Interviewer: What chemical problem does this site pose?

Designer: The target, an AraC family transcriptional regulator, mixes hydrophobic side chains and prolines with charged groups, including several arginines. A binder has to cover the greasy parts without burying a charge unpartnered. Every structure and change in binding here is predicted, not measured.

Interviewer: The target sequence is: MCHPAWRQALIAEQRLLDFARLRRVRDRIDREYARPLDVEALARDAGMPPGQLARHFRDAYGQSPYAFVTERRIEHAMALLRHGDHGPAELGRTVGCPSTAVFVARFTESAGMPPAEYRRRAAAEAAGLPWWPLPPRRRSAPSRIGEAPASTAGLA

The starting 94-residue minibinder is: SFDEPFRSLYQALVEFLQENGDPDDTKDIFAFRLERILDRLEEEDDDDPESSEPKRLIIKVLSRYLSKASEVSEEDEFIELVRDFKNDLKKLIE

The predicted pose of the binder on its target:
């Protein structure tokens, strides 16, 4: 029969394994957010069912896996808009969104303005209108666990 | 028919919620699976105009429901959303 100290050691080991598996999922999202992602495949990487993955990932990183994918895609889109004149259909495809309507909705929710408005303000800022403020980005700040902040130029 | 993937998605979501699932976790799974379906539909070639019109309508419906899922905050609202989704898609396929 297990001694109480042995039970605590087994629980701690399992939590370390779970954290490592969740980090693998996060790293995969960081590499592949612009491609189609399959929640079943992510769950297999974590060794847990999709519902458990969503809950544990949110507990560890402060947001669900899909919210994290969305955040990465929108950050990439913002970077592209600062350096080009992409239309919303092309931009959505480039960052991995499944349709233009979904991309525009997600971008607007995150950036506080539509992609076209964001590009217009970024272009005005680059042309010497230095204090045209952009709305604060939702979820562009450091995540609770992956705290390295996105730089103004470090998206991709 | 597209009925089987959507029926499986609906059934899985109901079972998850009945087993003390968090609606926010269930919305996450719904979003991933719906996005996967959209990706597959976008990959298919639609050289035939007659087949492309129903496919385009399906894509429009799926995109609308994917956008709506992020706006729902209550469990009852999400279950109703999924039921409405199933019914709307069934009408388009029939």
């Amino acid at each position: 029969m297990c001694h109480p100290a042995w039970r605590q050691a087994l629980i701690a080991e399992q939590r370390l394994l779970d954290f490592a598996r969740l980090r693998r999922v996060r790293d995969r999202i960081d590499r592949e957010y612009a491609r189609p992602l399959d929640v079943e495949a992510l769950a297999r990487d974590a060794g847990m069912p999709p519902g458990q993955l969503a809950r544990h990932f949110r507990d560890a990183y402060g947001q669900s896996p899909y919210a994290f994918v969305t955040e990465r895609r929108i950050e990439h889109a913002m970077a592209l808009l600062r350096h080009g004149d992409h239309g919303p259909a092309e931009l959505g495809r480039t960052v991995g969104c499944p349709s233009t309507a979904v991309f525009v909705a997600r971008f607007t929710e995150s950036a506080g303005m539509p992609p076209a408005e964001y590009r217009r303000r970024a272009a005005a800022e680059a042309a010497g209108l230095p204090w045209w403020p952009l709305p604060p980005r939702r979820r562009s700040a450091p995540s609770r666990i992956g705290e390295a902040p996105a730089s103004t130029a470090g998206l991709a | 028919s597209f009925d089987e993937p959507f029926r499986s998605l609906y059934q899985a979501l109901v079972e998850f919620l009945q087993e003390n699932g968090d609606p926010d976790d269930t919305k996450d799974i719904f979003a991933f699976r719906l996005e996967r379906i959209l990706d597959r539909l976008e990959e298919e070639d639609d050289d035939d105009p007659e087949s492309s019109e129903p496919k385009r309508l399906i894509i429009k419906v799926l995109s609308r429901y994917l956008s709506k899922a992020s706006e729902v905050s209550e469990e009852d609202e999400f279950i109703e959303l999924v039921r409405d989704f199933k019914n709307d898609l069934k009408k388009l396929i029939e």

The first design changes binder D to T at position 25 and F to I at 32. D25 touches target A54 and R55 and pairs with R58; F32 nestles among target V39, L42, P65, Y66 and V69. Should these mutations be avoided?

Designer: Together, yes: predicted binding drops sharply, and no reliable pose emerges. Losing both a charge pair and a well-surrounded ring probably costs too much.

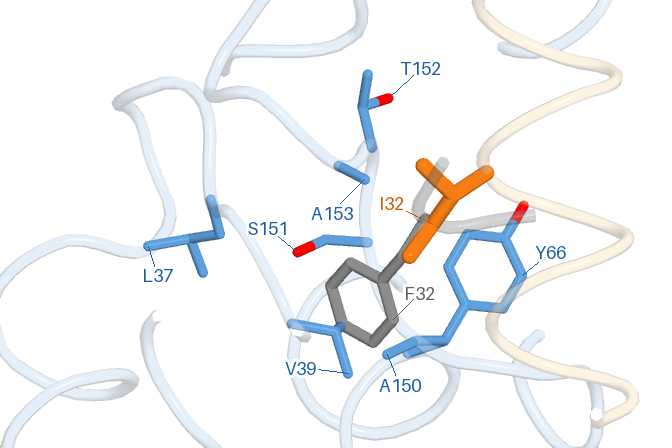
F to I at position 32 with target L37, V39 and Y66, showing the old side chain in gray, the new in orange and the target in blue. The close-ups each come from a single predicted structure, whose polar contacts are dashed; the text counts only contacts that most of the models share.

Interviewer: Take F to Y at position 16, D to E at 24 and A to I at 31. F16 has no steady contact, D24 grazes target R58, and A31 rests on target Y66. Does this favour binding or disfavour it?

Designer: It strongly disfavours predicted binding. The pose is too uncertain for contacts to explain why.

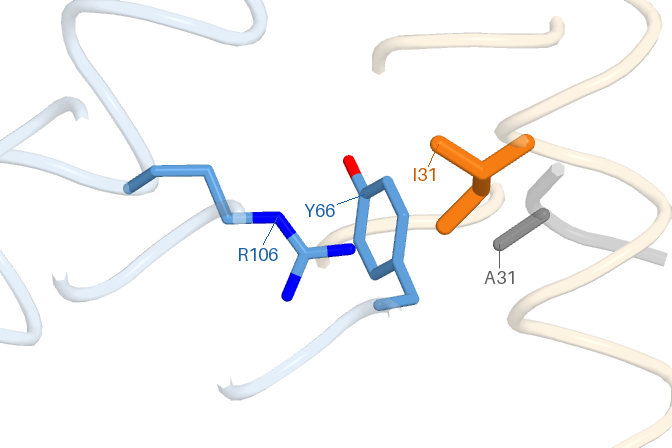
A to I at position 31, with target Y66 and R106.

Interviewer: Consider Q to E at position 18, D to S at 39, E to Q at 42 and E to D at 71. Binder D39 touches target P36, E42 brushes target P98, and the others lack steady contacts. How does recognition change?

Designer: It is predicted to improve, making this the current lead. Binder S39 still touches P36, and Q42 hydrogen-bonds to P98's backbone. Binder F32 gains target L37 and binder L66 gains target Y66, though binder D22 loses its salt bridge to R58. Neutral side chains may suit the prolines better, but no mutation is isolated.

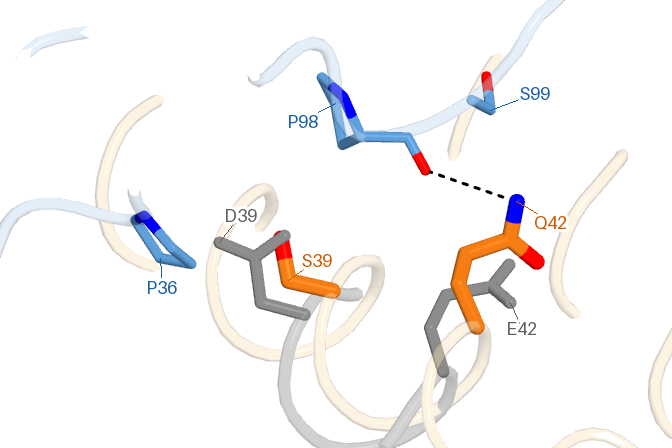
D to S at position 39 and E to Q at 42, with target P36, P98 and S99.

Interviewer: Now D to G at position 28 and F to Y at 32. D28 hydrogen-bonds to target S64 and the Y66 backbone, and F32 occupies its hydrophobic patch. Is this a weaker binder?

Designer: Yes, far weaker in the prediction, with no dependable pose. Glycine removes the hydrogen-bonding side chain, and tyrosine may force a hydroxyl into greasy surroundings.

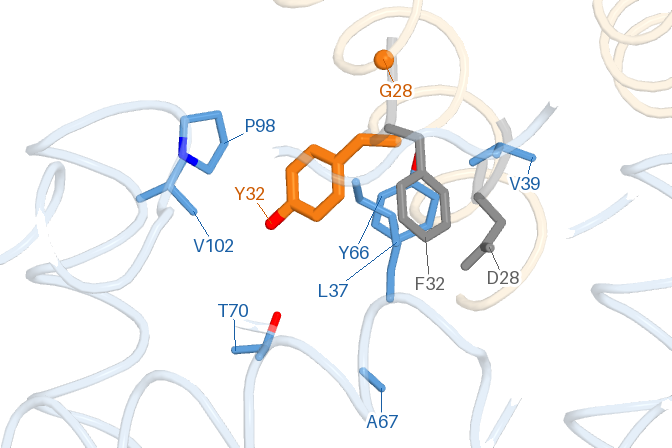
F to Y at position 32 and D to G at 28, with target L37, V39 and Y66.

Interviewer: Next come D to E at position 22, D to M at 25, L to T at 38 and L to I at 66. On the target, D22 grazes R55, D25 pairs with R55 and R58, L38 touches P98, and L66 touches Y66 and V102. Stronger or weaker?

Designer: Much weaker, as modelled. E22 pairs with R55, but M25 merely lies against A54 and R55. T38 keeps P98, and I66 trades Y66 for P98 and a backbone hydrogen bond to R106. Losing the aspartate's salt bridges plausibly contributes.

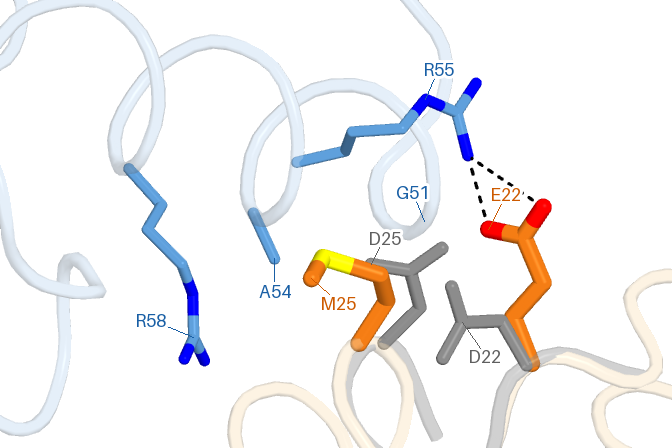
D to M at position 25 and D to E at 22, with target A54, R55 and R58.

Interviewer: Take D to Y at position 24, D to S at 28, R to N at 36 and S to M at 63. On the target, D24 touches R58, D28 bonds to S64 and Y66, R36 touches D38, and S63 hydrogen-bonds to S99. Is binding tightened or loosened?

Designer: Greatly loosened, by the look of the prediction, and no pose is trustworthy. Disturbing so many polar contacts together may be responsible.

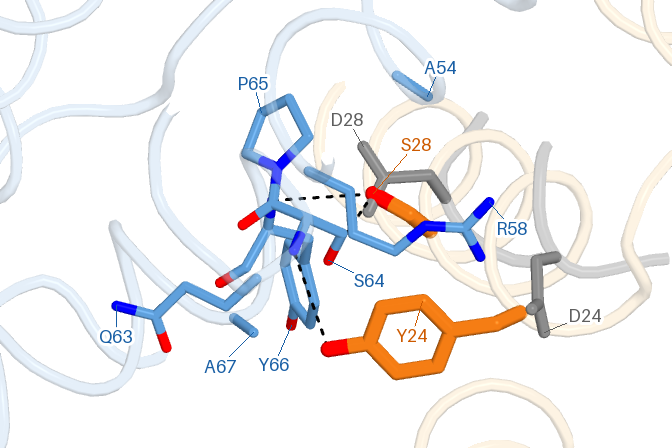
D to S at position 28 and D to Y at 24, with target R58, S64 and Y66.

Interviewer: What about D to Y at position 22, S to T at 39, L to I at 66 and S to A at 67? On the target, D22 skims R55, S39 touches P36, L66 touches Y66 and V102, and S67 skims V102, A105 and R106. Should these be avoided?

Designer: As a set, yes; predicted binding drops. Y22 finds no steady partner, T39 keeps P36, and A67 makes only glancing contact. I66 gains a backbone bond to R106 but leaves Y66, and binder F32 loses L37. Thinner hydrophobic packing could be the cause.

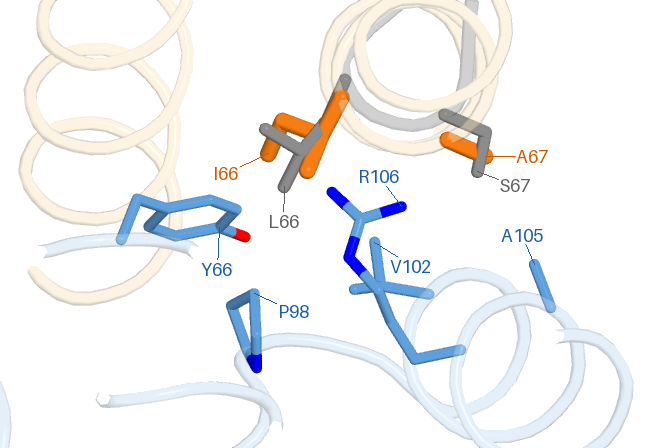
L to I at position 66 and S to A at 67, with target Y66, V102 and R106.

Interviewer: Consider D to R at position 28, F to W at 32 and S to T at 67. D28 bonds to target S64 and Y66, F32 fills its patch, and S67 hardly reaches the target. Is binding favoured or disfavoured?

Designer: Heavily disfavoured in the prediction, without a credible pose. Arginine cannot accept aspartate's hydrogen bonds, and tryptophan may fit the patch poorly.

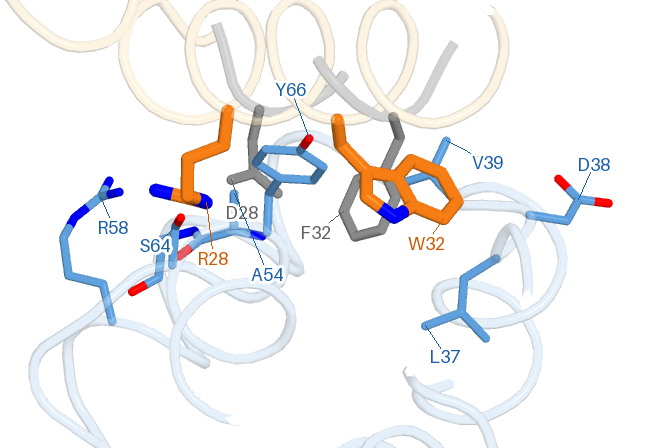
F to W at position 32 and D to R at 28, overlaid on the lead's pose, with target V39, S64 and Y66.

Interviewer: Now E to D at position 35 and S to M at 67. E35 hydrogen-bonds to target Y66, touches P98 and pairs with R73; S67 skims target V102, A105 and R106. How does recognition respond?

Designer: Predicted recognition improves, and this becomes the current lead. D35 keeps the same partners, while M67 settles against V102, A105 and R106, with a backbone hydrogen bond to R106. Methionine's long nonpolar chain probably covers surface that serine scarcely reaches, although the shorter acid may contribute.

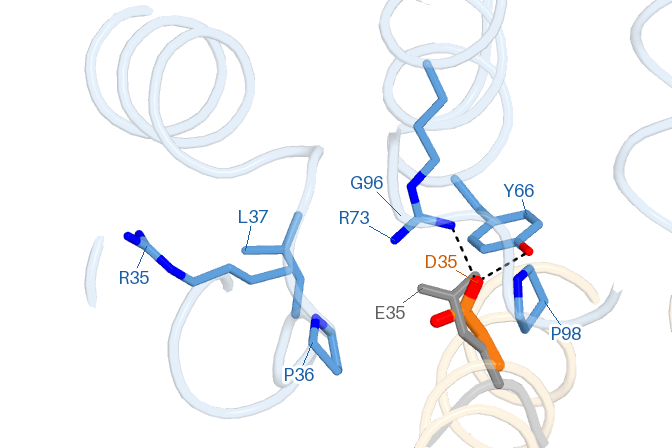
E to D at position 35, with target Y66, R73 and P98.

Interviewer: Take A to G at position 31 and D back to E at 35. A31 rests on target Y66, and D35 engages target Y66, R73 and P98. Does this weaken the binder?

Designer: Yes, it is predicted to be weaker. E35 keeps those partners, but G31 only grazes Y66. Binder M67 and S70 lose target R106, despite small packing gains elsewhere. Glycine may both uncover the tyrosine and destabilise the binder's helix.

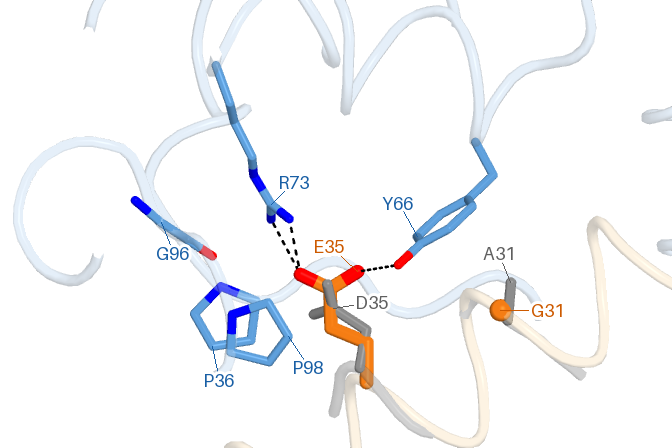
D to E at position 35 and A to G at 31, with target Y66, R73 and P98.

Interviewer: Next, S to N at position 39 and Q to E at 42. S39 touches target P36, and Q42 now only brushes target P98, S99 and T100. Stronger or weaker?

Designer: Neither; predicted binding is about equal, so the lead stands. N39 touches both prolines, and E42 remains marginal. This edge seems to tolerate some polar substitutions.

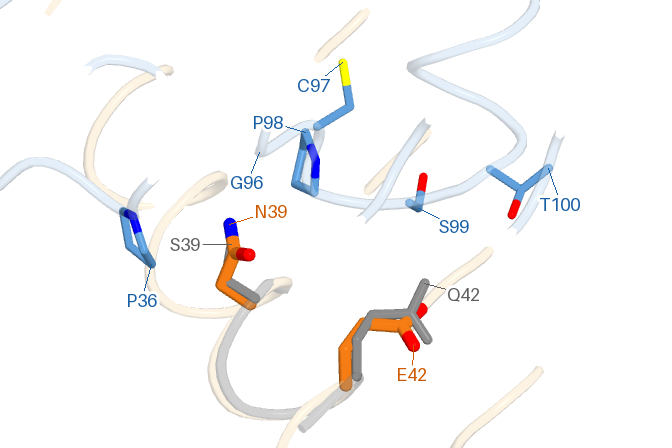
S to N at position 39 and Q to E at 42, with target P36, P98 and S99.

Interviewer: Consider L to V at position 38, S to E at 39 and S to Y at 70. On the target, L38 touches P98, S39 touches P36, and S70 hydrogen-bonds to R106. Tightened or loosened?

Designer: Markedly loosened, the prediction suggests. V38 and E39 keep their prolines. Y70 lies against target Y66, A67, T70 and R106 without the hydrogen bond, and binder R36 loses target D38. The added bulk may displace the binder, so more contact need not mean a better fit.

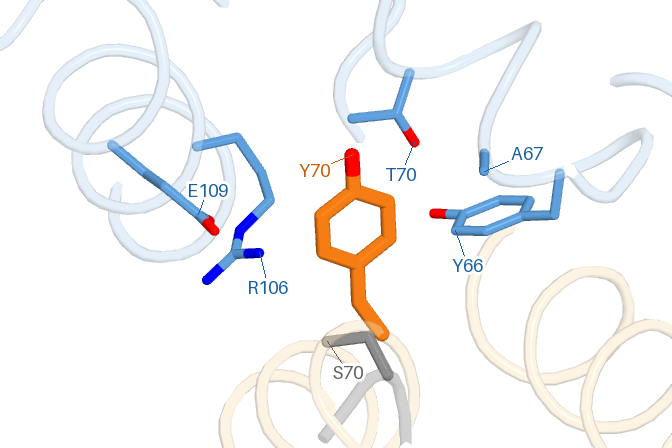
S to Y at position 70, with target Y66, A67, T70 and R106.

Interviewer: Take L to I at position 38 and L to S at 66. L38 touches target P98, and L66 touches target Y66 and V102. Should these be avoided?

Designer: As a pair, yes; computed binding falls. I38 keeps P98, but S66 scarcely reaches the target. Binder D35 loses its R73 salt bridge, and F32 loses L37. Serine probably leaves hydrophobic surface uncovered.

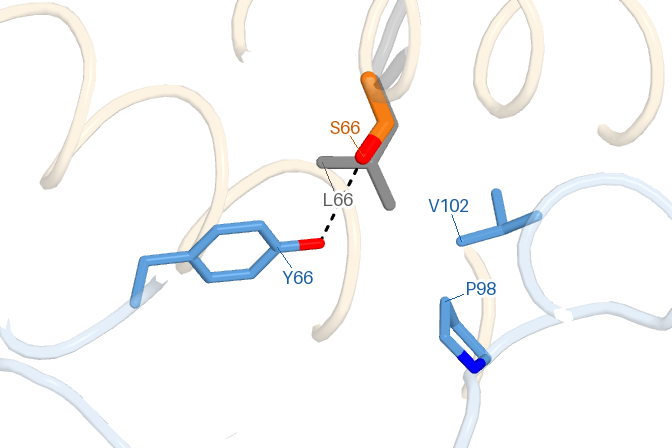
L to S at position 66, with target Y66, P98 and V102.

Interviewer: Now D to E at position 24, A to F at 31 and I to V at 59. D24 grazes target R58, A31 rests on target Y66, and I59 brushes target S99. Does this favour binding?

Designer: It favours predicted binding and becomes the current lead. E24 forms a salt bridge with R58, F31 lies against Y66, V59 stays marginal, and binder M67 gains target A101. Longer reach and ring packing may both help. E24 also appears in the poorly ranked design with Y16 and I31, so it guarantees nothing by itself.

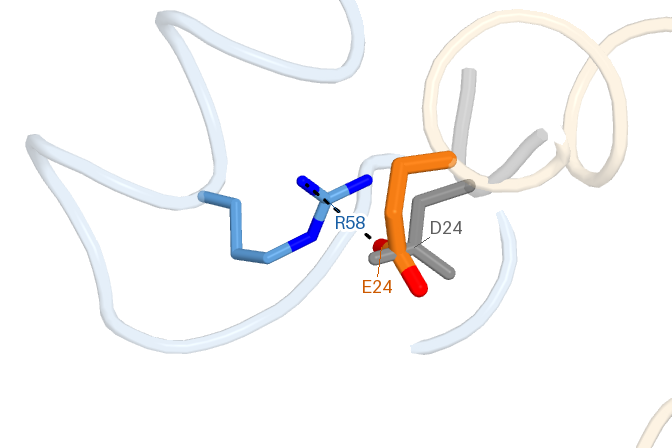
D to E at position 24, with target R58.

Interviewer: Consider F to H at position 31, F to L at 32, L to M at 38 and V to A at 59. On the target, F31 touches Y66, F32 spans the hydrophobic patch, L38 touches P98, and V59 brushes S99. What happens to recognition?

Designer: It worsens greatly in the prediction. H31 and M38 keep their partners and A59 loses contact, while L32 retains only V39 and Y66. Binder D25 replaces E24 in pairing with R58, and D35 loses its Y66 hydrogen bond. Leucine likely underfills the patch.

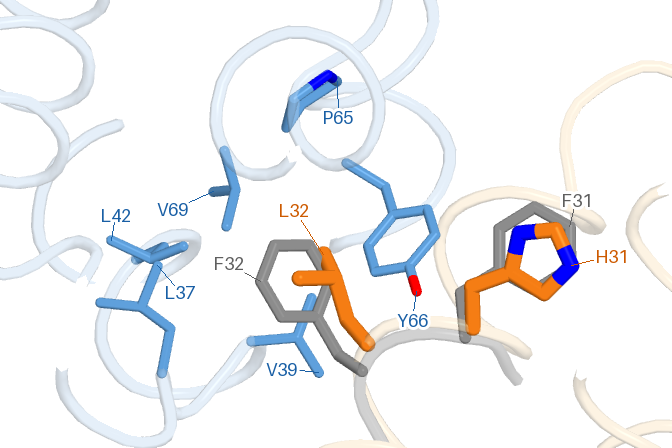
F to L at position 32 and F to H at 31, with target L37, V39, L42, P65, Y66 and V69.

Interviewer: Take I to V at position 29 and S to V at 63. I29 touches target P50, and S63 hydrogen-bonds to target S99. Is this a weaker binder?

Designer: Yes, far weaker as computed. V29 touches target P50 and V39. V63 gives up the hydrogen bond and meets target V102, while binder M67 loses A101 and V102. The missing hydroxyl and disturbed methionine packing may explain it.

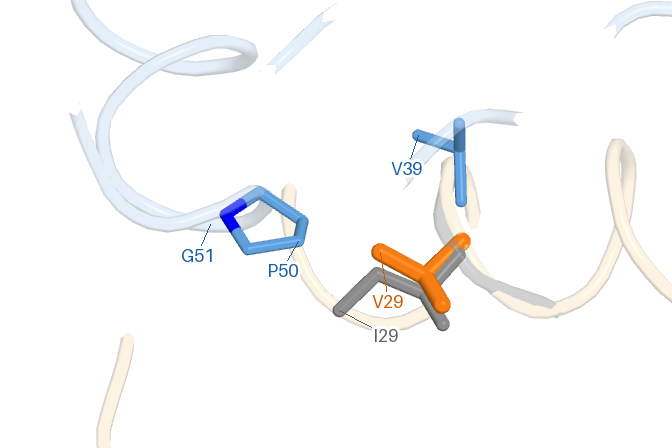
I to V at position 29, with target V39, P50 and G51.

Interviewer: Consider E to N at position 24, D to G at 35, R to P at 36 and L to Y at 38. E24, D35 and R36 pair with target R58, R73 and D38 respectively, and L38 touches target P98. Stronger or weaker?

Designer: Much weaker by prediction, with no convincing pose. The charges behind those salt bridges disappear, and adjacent glycine and proline probably disrupt the helix.

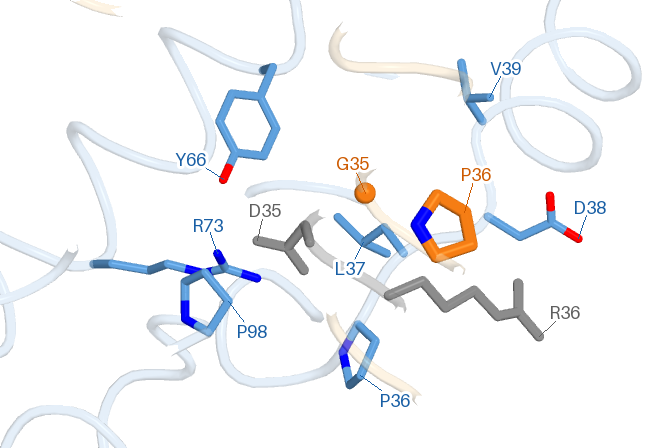
D to G at position 35 and R to P at 36, overlaid on the lead's pose, with target D38, Y66 and R73.

Interviewer: Which design is best overall?

Designer: The lead that introduces E24, F31 and V59, carrying forward E18, D35, S39, Q42, M67 and D71. Its predicted binding is far better than the start's, and its modelled interface is confident. Its sequence is: SFDEPFRSLYQALVEFLEENGDPEDTKDIFFFRLDRILSRLQEEDDDDPESSEPKRLIVKVLSRYLMKASDVSEEDEFIELVRDFKNDLKKLIE

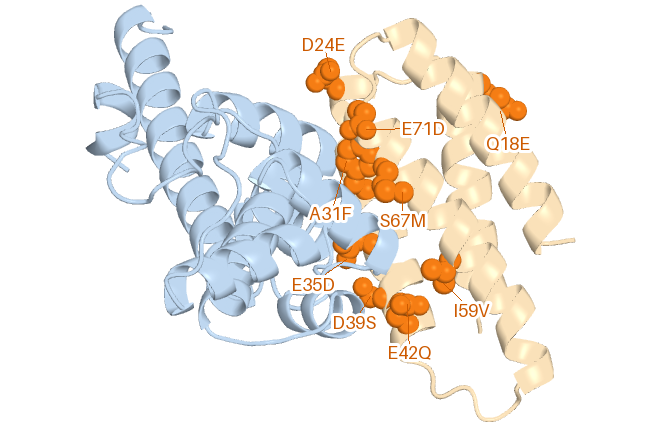
The final complex, with the target pale blue, the binder pale orange and side chains that differ from the start as orange spheres.

Interviewer: So what does this target want from a binder?

Designer: The predictions favour a hydrophobic centre ringed by polar partners, though mutations always come in groups, so individual preferences are inferences. The binder's second helix carries most of the interface. It appears to need phenylalanine at 32 for the patch around target V39, and nonpolar side chains at 29, 31 and 38 for target P50, Y66 and P98. Acids at 24, 25 and 35 meet target R58, R55 and R73, while binder R33 and R36 meet target E40 and D38. Aspartate at 28 hydrogen-bonds to target S64 and the Y66 backbone.

On the third helix, the predictions favour serine at 63 for target S99, with leucine at 66 and methionine at 67 over target V102. Binder D71 pairs with target R106, though it sits near the like-charged E109. The designs to avoid are those that replace binder F32 or D28, remove the paired charges, put bulk at 70, or bring glycine or proline into the second helix.